Editing a minibinder against holo-[acyl-carrier-protein] synthase

The target is bacterial holo-[acyl-carrier-protein] synthase.

Target sequence: MIVGIGVDIVDVGRVKDLLDRYRDRFVRRVFTDVEAGYARRSVREAERLAGRFAVKEAVLKAFGTGKSQGILWRDVETIRGAMGKPEVKLYGNAYTYMKKLKAGRIHVSITHDGGKAVAFVIIETEGMSA

Starting binder sequence: GLSEEEKRRKRRFYRQTLVLIRQLKRMVKSLLENGNIDDPDDRRNNKAFGARLDYLEPRVERQLAAVQ

Predicted starting complex, target first:
Amino acid sequence: MIVGIGVDIVDVGRVKDLLDRYRDRFVRRVFTDVEAGYARRSVREAERLAGRFAVKEAVLKAFGTGKSQGILWRDVETIRGAMGKPEVKLYGNAYTYMKKLKAGRIHVSITHDGGKAVAFVIIETEGMSA
Amino acid sequence: GLSEEEKRRKRRFYRQTLVLIRQLKRMVKSLLENGNIDDPDDRRNNKAFGARLDYLEPRVERQLAAVQ
């Protein structure tokens, strides 16, 4: 059973501008060490960060709460799962809210196209069909 | 059972969810066909996401029908 759907689009150029101006303050405030490390291993650092940021925003949209529930951007982490598949891990207040929704699965897809990063998120309840 | 107010809220939620599923299916298809996806893992993951939407759509339709 679906409990939320989110989509977000992030301009890579804007992320690059934030990196150029604030770098460590921006990265540490928004991204986990795992996300930052993944992005730094590429010449396309800004694209990788834009994708992860789009996931954070899409998850918050799928929750229907926005950021105002004390959820930090670092509370929503994108990791690389099996075969490079993006997966979402939740911490802190994001994790607490996931439990309130009885969410069992978060499906995520990230695409880069034309200087934009697009994230799609589906949140399903654990919903026991048996 | 559900009250009429609860049924009305669920119908609105499922209808809105179906609209979003159908829109997302079109976006995923367009990105796979017309987008410049360079990373083969991204392409495969987008195809899998589209397949998940295909799986979920009829299930949400049945949920909507159950609260009509």

Every structure here is predicted, and every outcome comes from scoring the modelled interface, not from a measurement.

What does D38N do to a binder loop whose aspartate forms a salt bridge with target R44? The variant scores about the same, so the starting sequence remains the working design. Asparagine cannot form that salt bridge, but the predicted pose is too uncertain to show what it does instead.

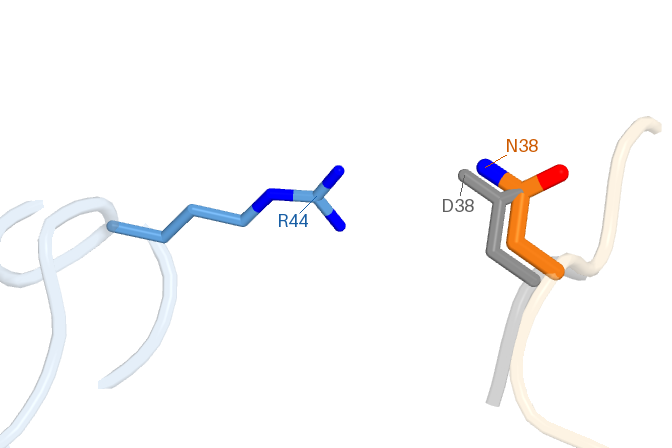
D38N beside target R44, with the old side chain in gray, the new one in orange and the target residue in blue. The close-ups each come from a single predicted structure, whose polar contacts are dashed; the text goes by what most predictions agree on, which may be fewer bonds.

What about D38E, which keeps the charge that pairs with target R44 but lengthens the side chain? This also ties in silico and is not kept. The pose is again uncertain, though the two results suggest that aspartate itself is not essential here.

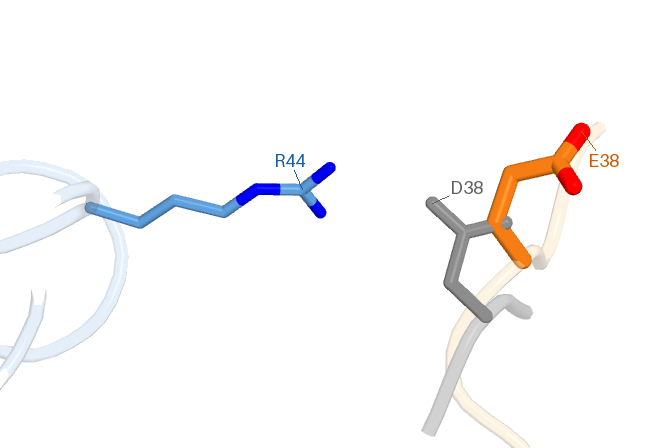
D38E beside target R44.

How does L53K fare, replacing a leucine in the binder's second helix that rests against target I122? It is predicted to impair binding and is dropped. No reliable pose emerges, but burying a charge against a hydrophobic side chain would probably be costly.

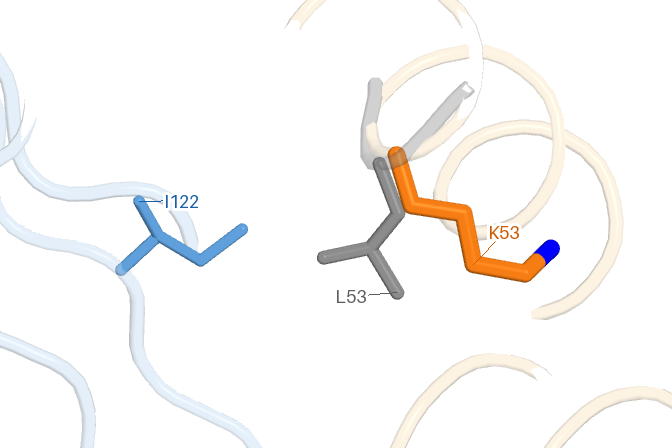
L53K near target I122, with the variant laid onto the earlier design's pose.

What happens with N46L, which removes a second-helix asparagine that hydrogen-bonds to target S109 and T111? The variant is far superior by the score and becomes the working design. L46 sits against target F120, while binder F49 gains target V121 and binder R52 gains target I122. Contacts with target M83, P86 and V108 are lost. The likely lesson is that covering the aromatic ring of F120 with a nonpolar side chain is worth more than the hydrogen bonds, which water can also supply.

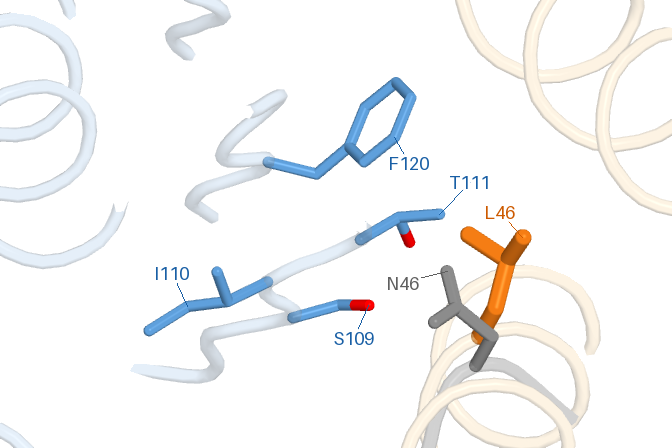
N46L with target S109, I110, T111 and F120.

What does G35R do at a loop glycine that only grazes target D113? It underperforms badly in silico and is discarded. The arginine finds no stable partner, and binder N36 loses its backbone hydrogen bond to D113, although contacts with target M1, I2 and M83 appear elsewhere. Glycine allows backbone angles that other residues resist, and the loop may need them.

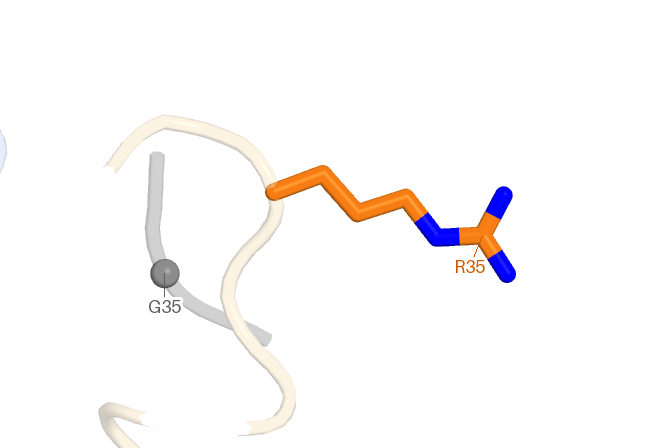
G35R, with the old binder laid onto the new pose and no target residue close enough to draw.

How does the second helix take F49G+V60I? Binder F49 lies across target H107, S109, F120, V121 and I122, while V60 just brushes target I2. The pair is predicted to impair binding greatly and is not kept. G49 hardly reaches S109 and F120, I60 settles against I2, and other contacts rearrange. Losing the ring probably leaves a hole in the interface, though this variant does not separate the two edits.

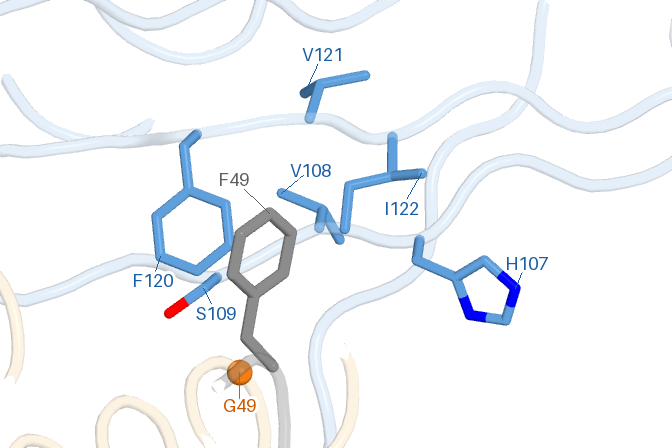
F49G with target H107, V108, S109, F120, V121 and I122.

And F49Y, which adds a hydroxyl to the ring covering that same patch? It is inferior by the score, so phenylalanine stays. Y49 keeps most of the contacts and hydrogen-bonds to the backbone of target V121, but loses target H107. The new bond may not repay the cost of burying a polar group.

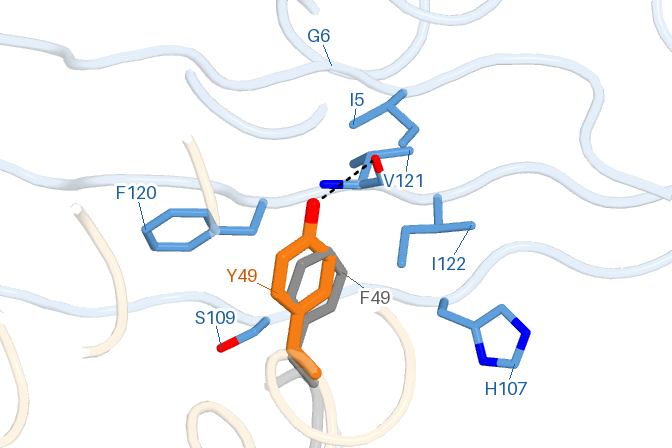
F49Y with target I5, G6, H107, S109, F120, V121 and I122.

What comes of G35K, which puts lysine in place of the glycine skimming target D113? The variant is far inferior by the score and is dropped. K35 makes no lasting contact, and binder N36 again loses its backbone bond to D113, even as binder N34 gains a hydrogen bond there. As with arginine, loop shape seems to matter more than placing a positive charge near an acid.

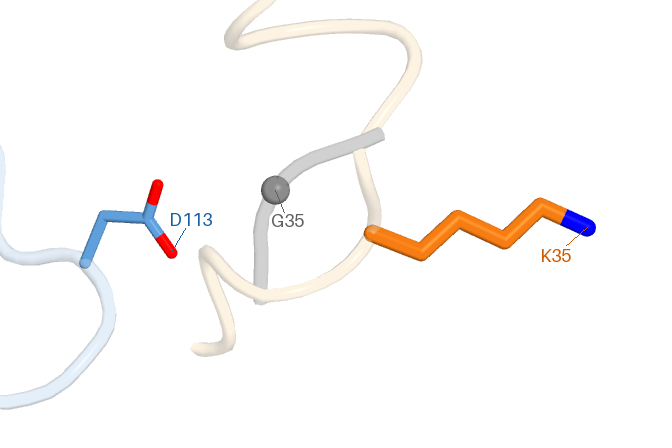
G35K near target D113.

What is the effect of I37Q+L46N, given that binder I37 leans on target T111 and binder L46 on target F120? The variant underperforms by a wide margin in silico and is rejected. It has no dependable pose to inspect. Undoing N46L plausibly accounts for some of the loss, but the share due to I37Q is unknown.

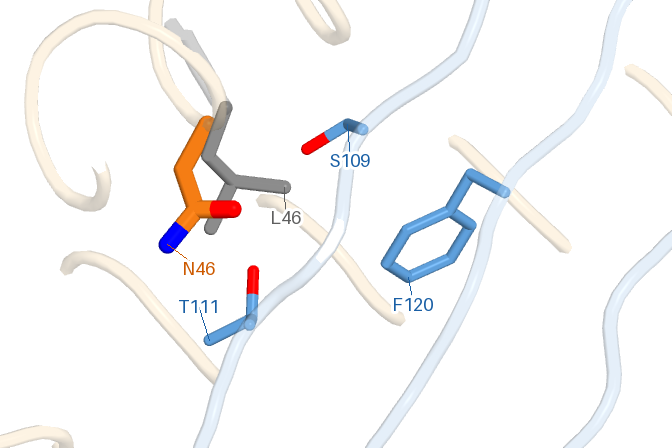
L46N with target S109, T111 and F120, the variant laid onto the earlier design's pose.

What does D41M do at a second-helix position in faint contact with target M83? Predicted binding is essentially unchanged, and the edit is not kept. Methionine makes equally faint contact, suggesting that this position is peripheral.

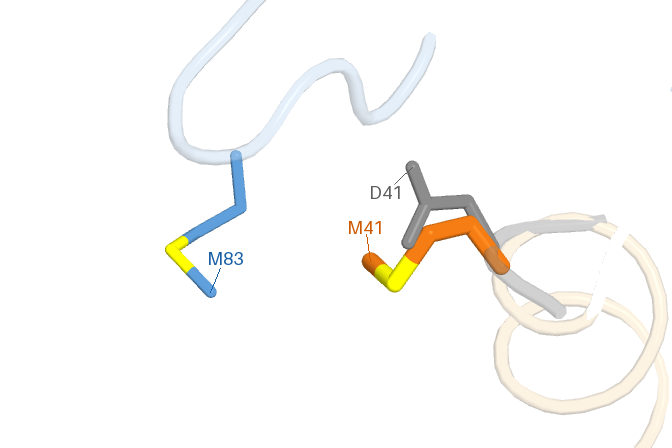
D41M near target M83.

How does L20S+L24M fare in the first helix, where L20 grazes target I5 and L24 rests on target I5, V7 and F120? The pair is predicted to improve binding and joins the working design. S20 now sits against I5, and M24 keeps the leucine's partners while adding target G6. Binder F49 also gains target V108, and binder Q63 reaches target M1. A smaller residue next to a flexible one may let the helix fit the strand more closely, but neither edit can be credited alone.

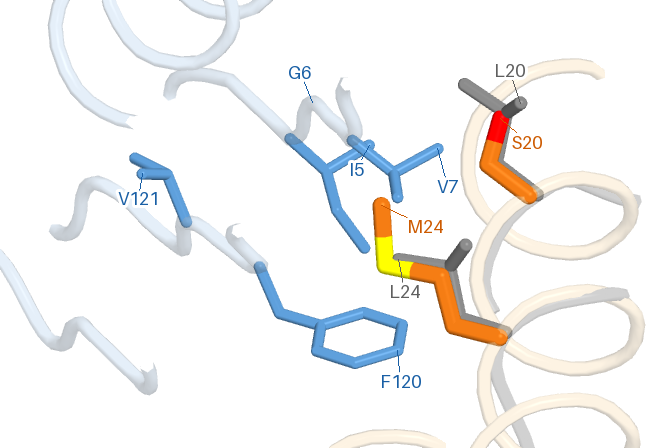
L20S+L24M with target I5, G6, V7, F120 and V121.

What if L46Y swaps the leucine against target F120 for an aromatic ring? It is predicted to impair binding severely, so leucine stays. No trustworthy pose is available. With asparagine and tyrosine both well behind leucine, the site appears to favor a nonpolar side chain of moderate size.

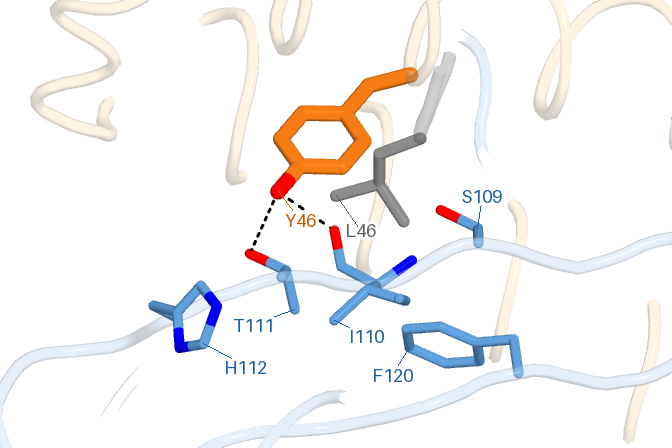
L46Y with target S109, I110, T111, H112 and F120.

What follows from F13L, at a first-helix ring that covers target I2 and V3? The variant underperforms in silico and is set aside. L13 holds no consistent contact, and binder M24 loses target V7, although binder I21 picks up I2. Leucine is probably too short to stand in for the ring.

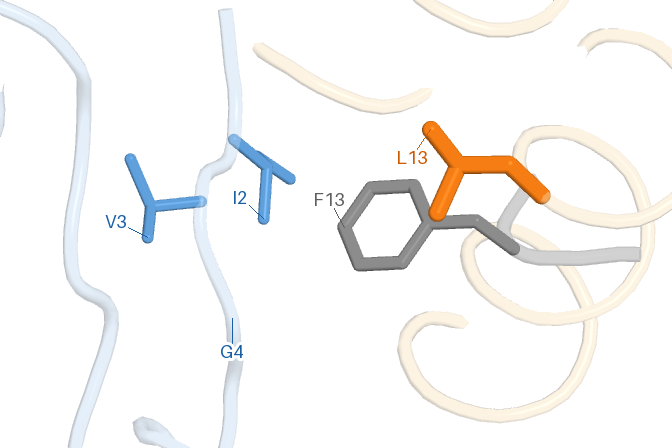
F13L with target I2, V3 and G4.

What does D42E change, lengthening a second-helix aspartate that scarcely reaches target I110, T111 and H112? It outperforms the working design in silico and is carried forward. E42 lies against T111 and H112 and hydrogen-bonds to both the backbone and side chain of H112, while binder F13 loses target I2. Since the charge is the same, the extra reach is the likely cause.

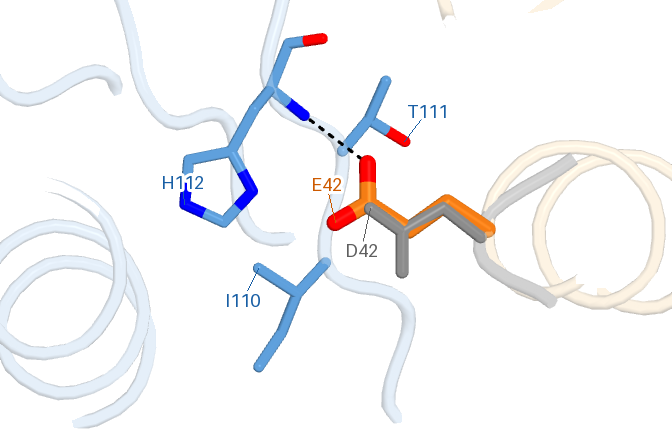
D42E with target I110, T111 and H112.

How about T17I, at a first-helix threonine resting on target I2? The score is about level, and threonine stays. Isoleucine meets the same partner, and binder R52 gains target I122, but the added hydrophobic surface seems to bring little.

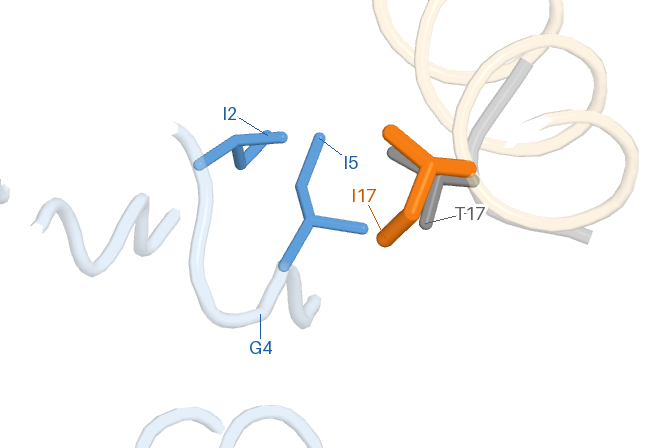
T17I with target I2, G4 and I5.

How does F49Y behave in the updated working design, where the ring spans target H107, V108, S109, F120, V121 and I122? It is again predicted to impair binding and is dropped. Y49 bonds to the backbone of V121 but loses H107 and V108, suggesting that the hydroxyl draws the ring away from that strand.

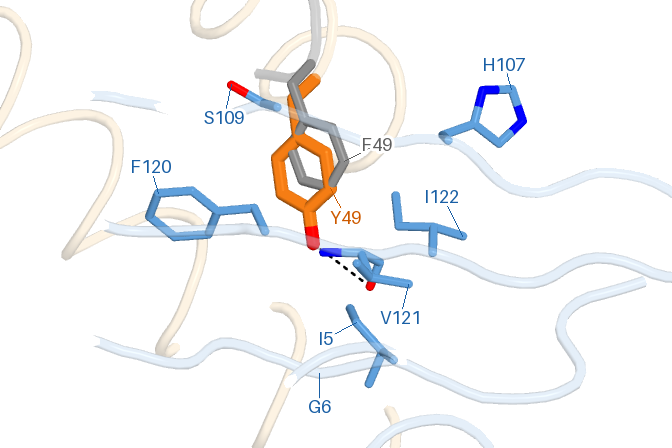
F49Y with target I5, G6, H107, S109, F120, V121 and I122.

What does N36Q do to the loop residue whose backbone hydrogen-bonds to target D113? It makes no appreciable difference in silico and is not kept. Q36 forms the same bond, presumably because that bond does not involve the side chain.

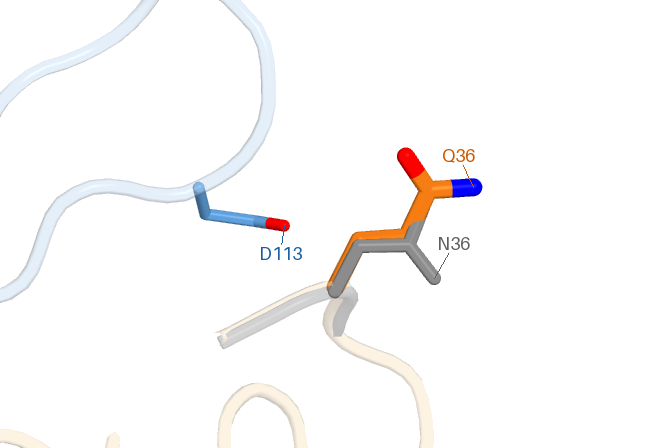
N36Q beside target D113.

The best design overall carries L20S+L24M+D42E+N46L. It is far superior to the start by the score, and its interface is predicted with confidence.

Final binder sequence: GLSEEEKRRKRRFYRQTLVSIRQMKRMVKSLLENGNIDDPDERRNLKAFGARLDYLEPRVERQLAAVQ

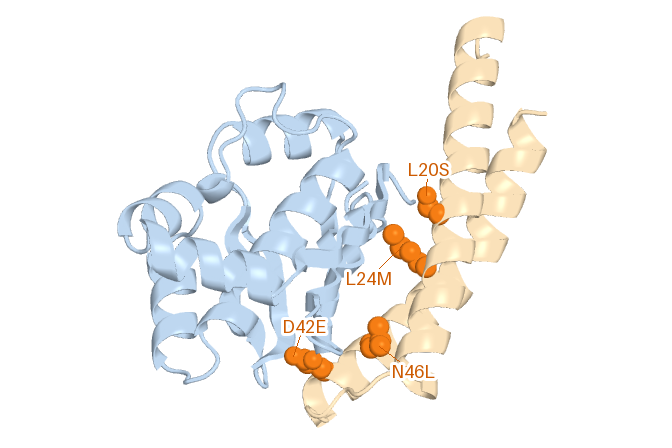
The final complex, with the target in pale blue, the binder in pale orange and the side chains that differ from the start as orange spheres.

The predictions favor a binder that lays a mostly nonpolar face over the target's strands, centered on F120 and I122. On the binder's second helix, that means a medium aliphatic side chain at 46, phenylalanine at 49 and a hydrophobic residue such as leucine at 53. On the first helix, they favor a ring at 13 to reach target V3 and the pairing of small S20 with flexible M24 over target I5 to V7, while binder M27, V28 and L31 help cover F120.

Polar contacts sit around this core. The predictions prefer binder E42, long enough to hydrogen-bond to target H112, and glycine at 35, which appears to position the backbone of binder N36 against target D113. Binder R52 forms a salt bridge with target E124, though no edit tests it. Binder positions 17, 36, 38 and 41 tolerate the edits tried with little change in score. The edits to avoid are long basic residues at 35, lysine at 53, leucine at 13, asparagine or tyrosine at 46, and tyrosine or, probably, glycine at 49.